# Fitting an antibody to a DUF1878 surface

How does an antibody grip a surface that is partly greasy and partly charged? This site on a DUF1878 family protein from Bacillaceae combines leucine-bearing helices, acidic side chains and a loop containing prolines and an arginine. A binder has to cover the hydrocarbon while finding partners for any polar groups it takes out of water.

Target sequence: MEKRMAKLEYHRSLLLQMVDESKNPFYSLVIAADLAKEEVEEVLSLCEELNKEYEKQKAEGLTIFTPLLLHFAGMLHPRLPLEKTIDALLKQRLFVPLMQEFKKLIETIPSS

Starting antibody Fv: VH: QVQLQESGPGLVKPSQTLSLTCSFSGFSLSTKGMGVGWIRQPSGKGLEWLAYIYYADDKEYNPSLKSRLTISKDTSKNQVSLKITSVTAADTAVYFCARVFRRLIDYWGQGTLVTVSS VL: DIQMTQSTSSLSASVGDRVTITCRASQRVGLRLAWYQQKPGKAVKLLIYYIFVLASGVPSRFSGSGSGTDYTLTISSLQQEDFATYFCQQSETVHPTFGQGTKLEIK

The predicted pose of the binder on its target:
Amino acid sequence: MEKRMAKLEYHRSLLLQMVDESKNPFYSLVIAADLAKEEVEEVLSLCEELNKEYEKQKAEGLTIFTPLLLHFAGMLHPRLPLEKTIDALLKQRLFVPLMQEFKKLIETIPSS
Amino acid sequence: QVQLQESGPGLVKPSQTLSLTCSFSGFSLSTKGMGVGWIRQPSGKGLEWLAYIYYADDKEYNPSLKSRLTISKDTSKNQVSLKITSVTAADTAVYFCARVFRRLIDYWGQGTLVTVSS
Amino acid sequence: DIQMTQSTSSLSASVGDRVTITCRASQRVGLRLAWYQQKPGKAVKLLIYYIFVLASGVPSRFSGSGSGTDYTLTISSLQQEDFATYFCQQSETVHPTFGQGTKLEIK
């Protein structure tokens, strides 16, 4: 068990040296943050829930989505940084319209 | 009503281990995203974060103190404990425990003074 | 590590004044910026989180704002109970860091 895990960890480290992180930046954050499979599923489920609510609110004519961003910030896994995660999801083409809205909100809302 | 209360020895001799307990009510560490943290404030100085422990027993430590810190929880007793080994006068401070939810610290205890002195 | 700097260590003001307390981060903290109130002998109180969101039970005279890496706490009409020390705090990184505090004193 211990020898098998040590070999797997070594091979994992070699594979990480071979990977172009710019192609899969969200998965790179997941690996760097040491997230388990279940934790990644929670993050993606949070994004799916918010994406459904975003589409519903857009269809209802709403134009202000700050509450969705605050929900995302509050429920996002504690080892994931907010802005880097939004950027990584965008670059990996996950939840693109929602993450574009969040990025816009972060850049414009908390001004004096 | 969320409440946290620190308990500790008051006075500890240099080189000994400092043990602190946080007793809390009004929330459970079994709630996803919930945690408890320890923060200290030396006299006349700012706040210094020490450690977090979360519901799933995941722990985060201040890197400058990591070798000396141990945080643990007893979910059934609503308690969190912190141990600091090999204390010196630099560890004299008011020690706070606080509730943390996904990195937001929202409720604090009143703090307990610990003095490290011969 | 993200350093938080409150360059003003103390401020004098009178009841009814508008007070602004500032905090600068060494880099962007996303939305994970909070403000706390500390009074001697009392538990530290969360005032503002996510830069501008009022915590439950906090009077509406408190507000928060930010631009780039500069953040402000504003008290629109100072009350007697508002004389305290105020800290900013970031939690964008795993290692939360606090400003040095700004003590608000009666003039």
């Amino acid at each position: 068990m211990e020898k098998r895990m040590a070999k797997l960890e070594y091979h994992r480290s070699l594979l990480l040296q071979m990977v172009d992180e710019s192609k899969n930046p969200f998965y790179s954050l997941v690996i760097a943050a040491d997230l388990a499979k279940e934790e990644v599923e929670e993050v993606l489920s949070l994004c799916e829930e918010l994406n459904k609510e975003y589409e519903k609110q857009k269809a209802e004519g709403l134009t202000i989505f700050t509450p969705l961003l605050l929900h995302f910030a509050g429920m996002l896994h504690p080892r994931l940084p907010l802005e880097k995660t939004i950027d990584a999801l965008l670059k990996q083409r996950l939840f693109v319209p929602l993450m574009q809205e969040f990025k816009k909100l972060i850049e414009t809302i908390p001004s004096s | 009503q969320v409440q946290l209360q620190e308990s500790g020895p008051g006075l500890v001799k240099p080189s000994q281990t400092l043990s602190l307990t946080c007793s809390f009510s009004g929330f459970s560490l079994s709630t996803k995203g919930m945690g408890v943290g320890w923060i200290r404030q030396p006299s006349g100085k700012g706040l210094e974060w020490l450690a977090y422990i979360y519901y799933a027993d995941d722990k985060e430590y201040n890197p400058s103190l990591k070798s000396r810190l141990t945080i643990s929880k007893d979910t059934s007793k609503n308690q969190v404990s912190l141990k600091i080994t090999s204390v010196t006068a630099a560890d004299t401070a008011v020690y706070f425990c606080a509730r943390v939810f996904r990195r937001l610290i929202d409720y604090w205890g009143q703090g307990t003074l610990v003095t490290v002195s011969s | 590590d993200i350093q938080m700097t409150q360059s003003t260590s103390s401020l004098s003001a009178s009841v009814g004044d508008r007070v602004t307390i500032t905090c600068r981060a060494s880099q962007r903290v996303g939305l994970r910026l909070a403000w706390y109130q500390q009074k001697p002998g009392k538990a530290v109180k969360l005032l503002i989180y996510y830069i501008f969101v009022l915590a439950s039970g906090v009077p509406s005279r408190f507000s928060g704002s930010g631009s780039g890496t500069d953040y402000t706490l504003t008290i629109s009409s100072l009350q007697q109970e508002d004389f305290a020390t105020y800290f900013c705090q970031q939690s964008e990184t795993v290692h939360p860091t606090f400003g040095q505090g700004t003590k608000l004193e009666i003039k």

All structures and outcomes here are model predictions, untested by experiment. Numbering is sequential along each chain. Antibody residues are marked heavy or light, and all others belong to the target. Each variant is built on and compared with the incumbent, the best design so far.

## 1. Light L31Y

Problem: Can an aromatic ring replace a leucine in CDR-L1?

Solution: Light L31Y makes predicted binding much weaker, so the starting design remains the incumbent. Light Leu31 nestles against target Leu69 and Leu82, whereas the tyrosine variant cannot be placed reliably. The larger, hydroxyl-tipped ring probably fits this hydrophobic patch poorly.

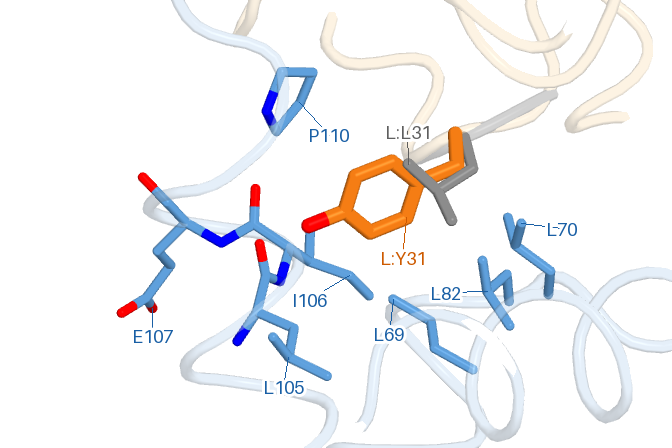
Light L31Y is overlaid on the earlier pose near target Leu69, Leu70 and Leu82, with the old side chain gray, the new one orange and target residues blue. Here and below, any dashes link polar atoms that lie close in one sampled model; the text follows the consensus of the predictions, so the two can differ.

## 2. Heavy K32R / light R32M

Problem: What happens when one chain gains an arginine and the other trades one for methionine?

Solution: With heavy K32R / light R32M, predicted binding is improved, and this variant becomes the incumbent. Heavy Arg32 keeps the lysine's salt bridge to target Glu42. Light position 32 exchanges a hydrogen bond to the Leu80 backbone for nonpolar contact with Leu82, a plausible match for flexible methionine.

Elsewhere, heavy Tyr54 meets Pro78 and heavy Glu60 pairs with Arg79, while heavy Arg103 loses some loop contacts and light Val53 eases away from Leu70. Neither swap can be credited separately.

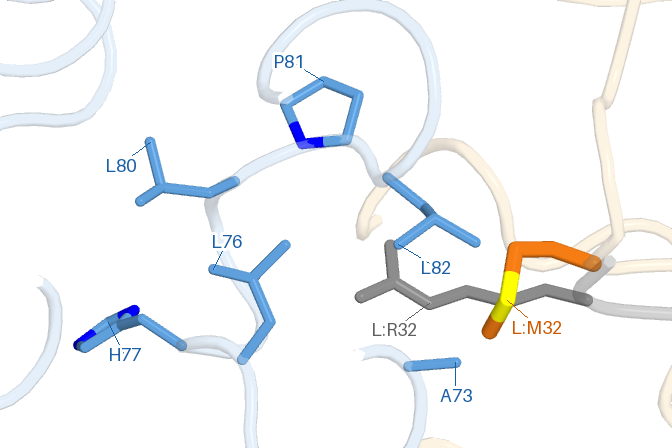
Light R32M is shown with target Ala73, Leu80 and Leu82.

## 3. Light V94Y

Problem: Does a larger side chain in CDR-L3 make a difference?

Solution: Light V94Y leaves predicted binding essentially unchanged and is not kept. Valine touches target Arg79, and tyrosine reaches Pro78 as well, while heavy Arg103 regains a hydrogen bond to the Pro78 backbone. Extra contacts do not necessarily make a better design.

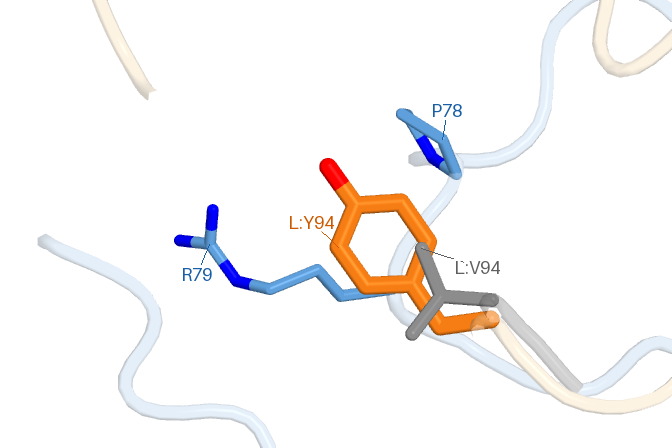
Light V94Y appears beside target Pro78 and Arg79.

## 4. Light L31V/E92H

Problem: How does the interface respond to a shortened leucine and a histidine in place of glutamate?

Solution: Light L31V/E92H is computed to be highly unfavorable, and the incumbent stays. In the incumbent, light Leu31 contacts target Leu69 and Leu82, while light Glu92 lies along Pro81 to Glu83 and hydrogen-bonds to the backbone of Leu82, Glu83 and Lys84. The variant yields no dependable bound structure. Valine may lack reach, and histidine may fail to replace a carboxylate facing backbone NH groups, but their effects cannot be separated.

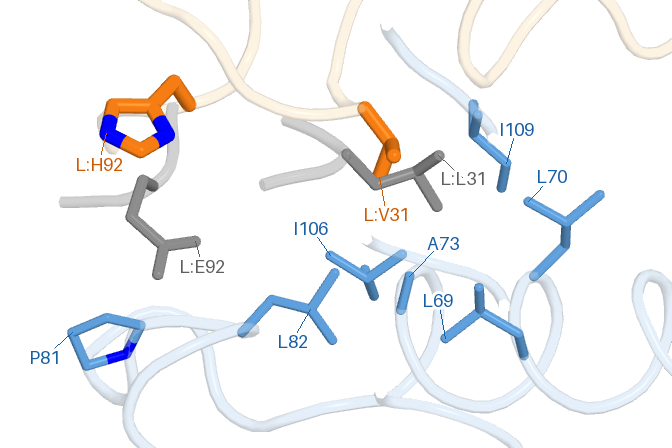
Light L31V/E92H is drawn with target Leu69, Pro81 and Leu82.

## 5. Light I51T

Problem: What does a smaller, more polar residue do in CDR-L2?

Solution: Predicted binding is stronger with light I51T, which is carried forward. Isoleucine only grazes target Ile109, whereas threonine settles against it. Light Leu31 also reaches Leu70 and light Val94 reaches Pro78, although heavy Arg103 loses its Pro78 contact and the light Gly30 backbone loses a hydrogen bond to Glu83. The smaller side chain may let neighboring loops seat more comfortably.

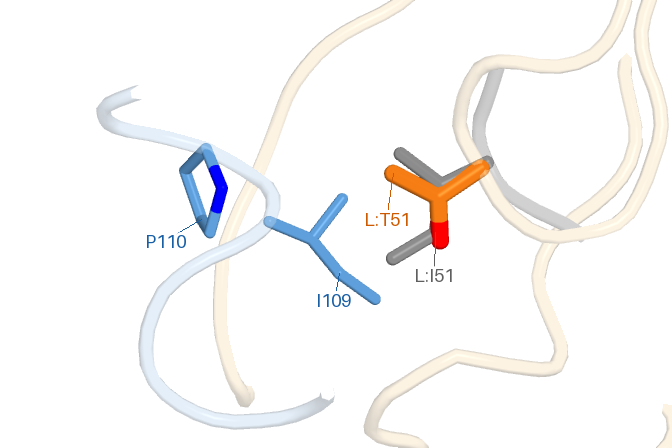
Light I51T is shown beside target Ile109 and Pro110.

## 6. Light R28N/M32F

Problem: What if CDR-L1 gives up a charge and acquires a ring?

Solution: Light R28N/M32F greatly reduces predicted binding and is set aside. Light Arg28 forms a salt bridge with target Glu83, which the shorter, neutral asparagine hardly reaches. Light Phe32 keeps Leu82 and adds Ala73, but heavy Tyr54 and heavy Glu60 lose packing against Pro78 and Arg79, respectively. The missing charge pair, the rigid ring or both could be responsible.

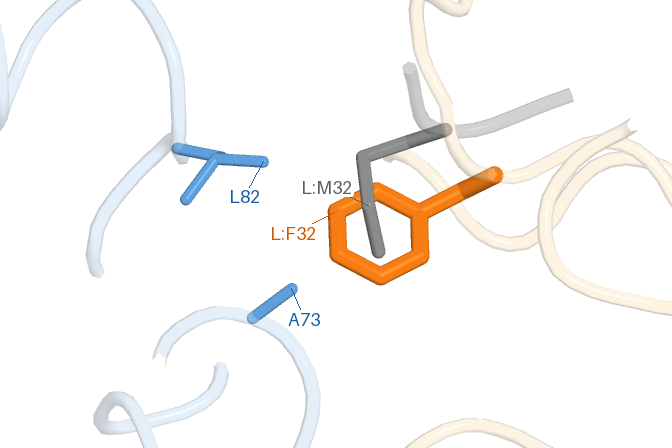
Light M32F appears with target Ala73 and Leu82.

## 7. Heavy R103D

Problem: What follows from reversing a charge in CDR-H3?

Solution: Predicted binding is far weaker with heavy R103D, so the incumbent stands. Heavy Arg103 donates hydrogen bonds to the backbone of target His77 and Leu80. With aspartate, no trustworthy arrangement emerges. A carboxylate cannot donate those bonds and is probably repelled by the carbonyl oxygens that accept them.

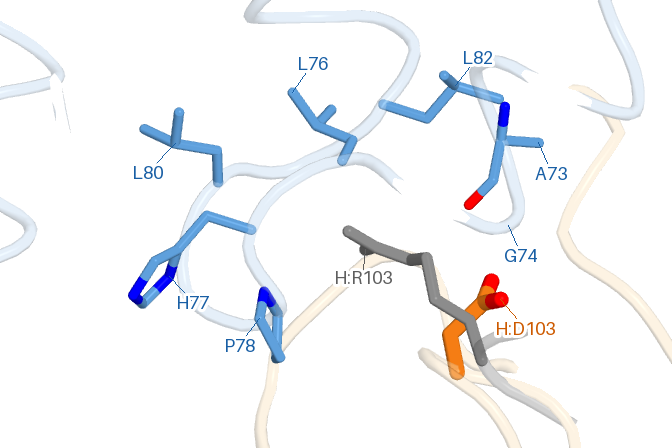
Heavy R103D is overlaid on the earlier pose near target His77, Pro78 and Leu80.

## 8. Light F52L/V94T

Problem: Do two fairly conservative swaps matter?

Solution: Light F52L/V94T is computed to be strongly unfavorable and is dropped. Leucine still touches target Ile109, as phenylalanine does. Threonine keeps valine's contact with Arg79 but loses Pro78, and heavy Asp58 gains a salt bridge to Arg79. These modest changes do not explain so large a penalty, though reduced nonpolar coverage may contribute.

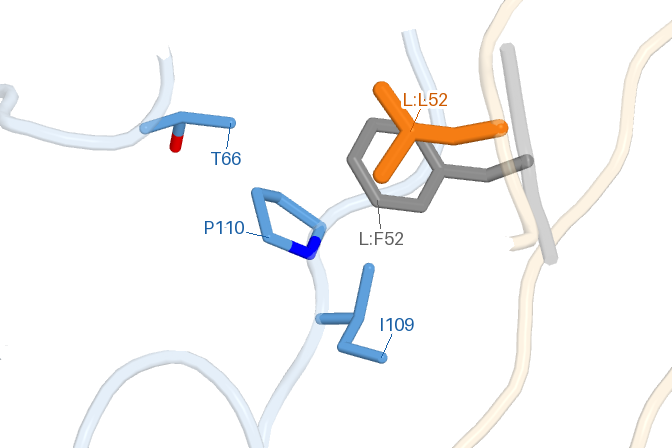
Light F52L is drawn with target Thr66, Ile109 and Pro110.

## 9. Heavy R103V / light E92H

Problem: What happens when both CDR3 loops exchange a charged residue?

Solution: Heavy R103V / light E92H sharply reduces predicted binding, leaving the incumbent in place. The arginine bonds to the target backbone at His77 and Leu80, and the glutamate from Leu82 to Lys84. Neither replacement holds a lasting contact. The antibody shifts, separating heavy Arg102 from Gly74 and light Thr51 from Ile109. Removing both backbone attachments together plausibly unsettles the interface.

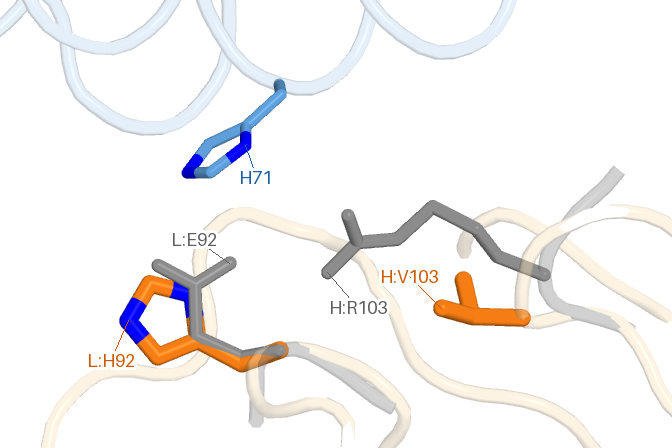
Heavy R103V / light E92H is shown with target His71, the old binder superimposed on the new pose.

## 10. Heavy R103G / light V53Y

Problem: How does removing one side chain combine with enlarging another?

Solution: For heavy R103G / light V53Y, predicted binding is much weaker, and neither swap is kept. The incumbent has arginine bonded to the target loop and light Val53 just brushing Leu70, while the variant's placement is uncertain. Glycine may loosen CDR-H3, or tyrosine may crowd the helix.

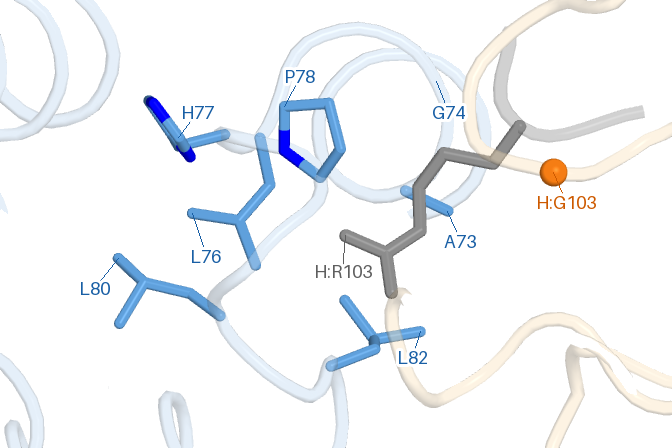
Heavy R103G is overlaid on the earlier pose beside target His77, Pro78 and Leu80.

## 11. Heavy R103T / light M32L

Problem: Can threonine and leucine stand in for arginine and methionine?

Solution: Heavy R103T / light M32L leaves predicted binding about the same, so the incumbent is retained. Light Leu32 contacts target Leu82 as methionine does. Heavy Thr103 gives up the backbone hydrogen bonds and rests on Pro78. Its neighbors adjust: heavy Phe101 and heavy Arg102 meet Met75, and the latter leaves Gly74 and pairs with Glu42. These gains may offset the lost bonds, so arginine appears replaceable here.

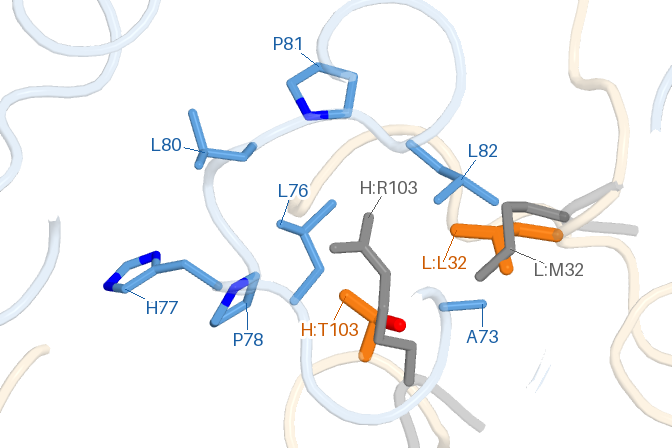
Heavy R103T / light M32L appears with target His77, Pro78, Leu80 and Leu82.

## 12. Heavy R103Y

Problem: Does tyrosine, which also carries a hydroxyl, suit this position?

Solution: Heavy R103Y is computed to be very unfavorable and is not adopted. Tyrosine lies against target Pro78 and bonds to the backbone of Pro78 and Arg79 instead of His77 and Leu80. Arg79 switches its salt bridge from heavy Glu60 to heavy Asp58, and light Val94 loses Pro78. The ring may disturb the fit around this loop, but with gains at Met75 and Thr66 too, the contacts give no clear explanation.

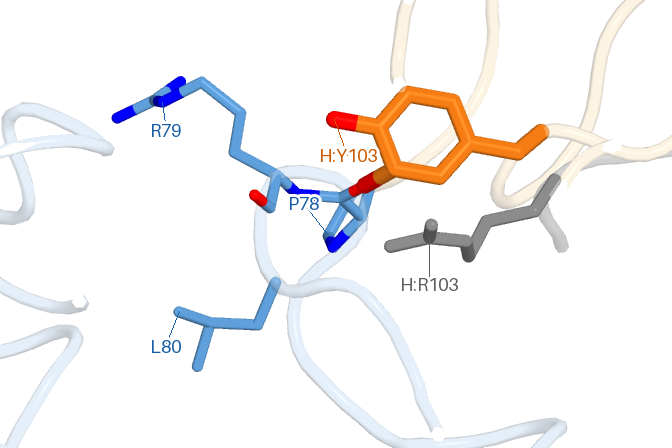
Heavy R103Y is shown with target Pro78, Arg79 and Leu80, the old binder superimposed on the new pose.

## 13. Heavy R103E / light Y50L

Problem: What about glutamate in CDR-H3, together with leucine for a CDR-L2 tyrosine?

Solution: Predicted binding is greatly reduced by heavy R103E / light Y50L, and the incumbent holds. The swaps remove the arginine bonded to target His77 and Leu80 and the ring covering Leu70 and Ala73, and no reliable complex results. An acid facing carbonyls would echo heavy R103D, although losing the ring may also matter.

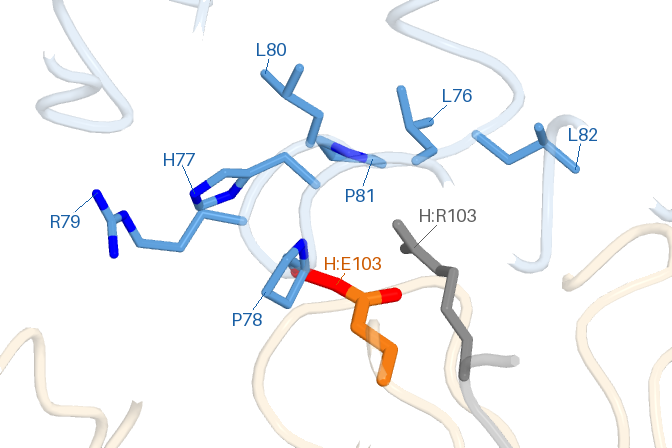
Heavy R103E is drawn with the target stretch from Leu76 to Leu82.

## 14. Light V53A

Problem: Does trimming a residue at the edge of the interface have an effect?

Solution: Light V53A makes predicted binding weaker, so valine stays. Valine makes only glancing contact with target Leu70, and alanine makes none that persists. Even marginal hydrophobic cover seems to contribute.

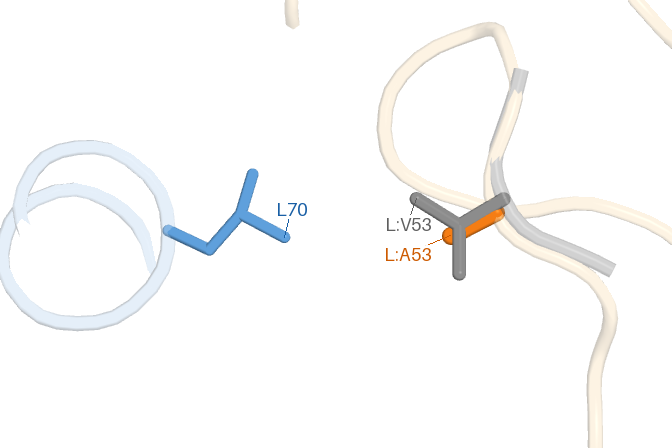
Light V53A appears beside target Leu70.

## 15. Heavy A56N/R103T

Problem: How does threonine in CDR-H3 fare alongside an asparagine in CDR-H2?

Solution: Heavy A56N/R103T improves predicted binding and becomes the incumbent. Heavy Ala56 has no regular partner, while asparagine just reaches target Glu39. Heavy Thr103 again trades backbone bonds for contact with Pro78. Heavy Phe101 meets Met75, and salt bridges join heavy Arg102 to Glu42 and heavy Asp58 to Arg79. Packing is lost between heavy Arg102 and Gly74, and between light Glu92 and Leu82.

The Met75 and Glu42 gains occur in both variants containing heavy R103T, suggesting that threonine lets its neighbors engage. The partner swaps differ, however, so the improvement belongs to the pair.

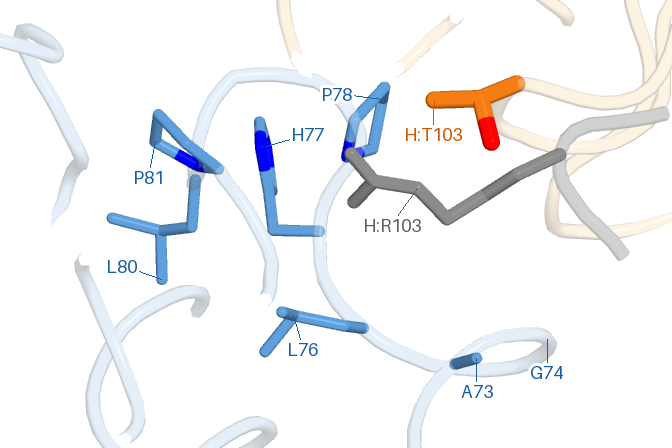
Heavy R103T is shown with target His77, Pro78 and Leu80.

## 16. Heavy Y54H / light V94I

Problem: How sensitive are the residues flanking target Pro78?

Solution: With heavy Y54H / light V94I, predicted binding is effectively unchanged, and the incumbent remains. Histidine loses tyrosine's contact with Pro78, while isoleucine keeps valine's contact there but loses Arg79. The salt bridges from heavy Glu60 to Arg79 and heavy Arg102 to Glu42 also disappear. The contacts do not explain why these losses cost so little.

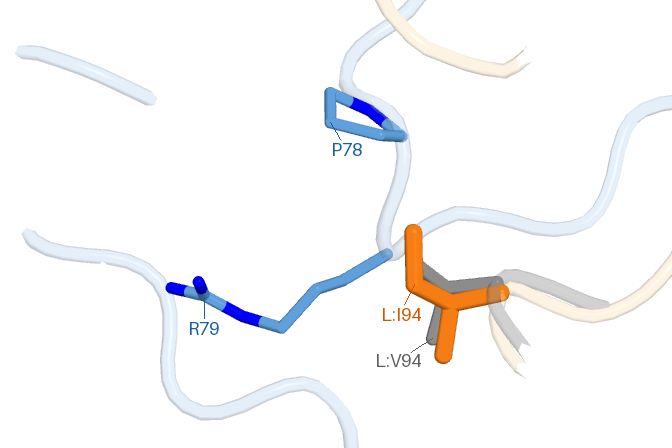
Light V94I is drawn beside target Pro78 and Arg79.

## The resulting design

The best design overall is variant 15, which carries heavy K32R/A56N/R103T and light R32M/I51T. Its predicted binding is much stronger than that of the start, and its interface is modelled with confidence.

Final sequence: VH: QVQLQESGPGLVKPSQTLSLTCSFSGFSLSTRGMGVGWIRQPSGKGLEWLAYIYYNDDKEYNPSLKSRLTISKDTSKNQVSLKITSVTAADTAVYFCARVFRTLIDYWGQGTLVTVSS VL: DIQMTQSTSSLSASVGDRVTITCRASQRVGLMLAWYQQKPGKAVKLLIYYTFVLASGVPSRFSGSGSGTDYTLTISSLQQEDFATYFCQQSETVHPTFGQGTKLEIK

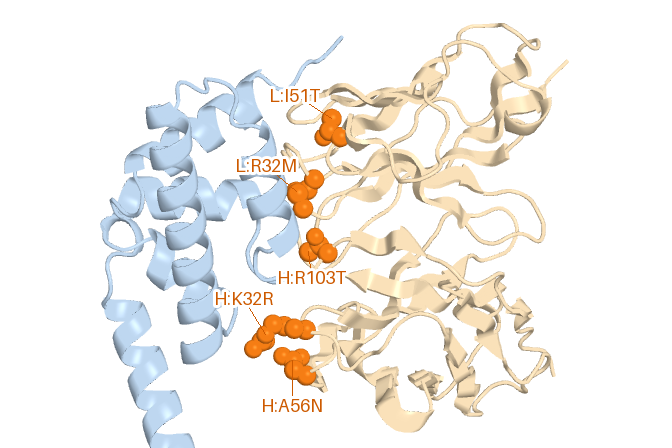
The whole final complex shows the target in pale blue, the binder in pale orange and side chains that differ from the start as orange spheres.

## What does this target want from a binder?

The predictions favor well-fitted hydrophobic cover from the light chain. Light Leu31 sits among target Leu69, Leu70, Leu82 and Ile109, with light Met32 also against Leu82. Aromatic light Tyr50 and light Phe52 extend the cover to Ala73 and Thr66. Threonine is preferred to isoleucine at light 51, and valine to alanine at light 53.

Around that patch, they favor matched polar groups: light Glu92 facing the target backbone and light Arg28 pairing with Glu83, though both are replaced only in paired swaps. In the heavy chain, Phe101 and Arg102 cover target Met75, and threonine at heavy 103 rests on Pro78, with backbone-bonding arginine as an alternative. Heavy Asp58 and heavy Glu60 pair with Arg79, and heavy Arg102 with Glu42, but the latter two bridges appear dispensable. Light 94 seems to tolerate larger side chains.

The clearest things to avoid, according to the predictions, are tyrosine at light 31 and aspartate or tyrosine at heavy 103. Paired swaps also caution against glutamate, glycine or valine at heavy 103, histidine at light 92, and leucine in place of either CDR-L2 ring.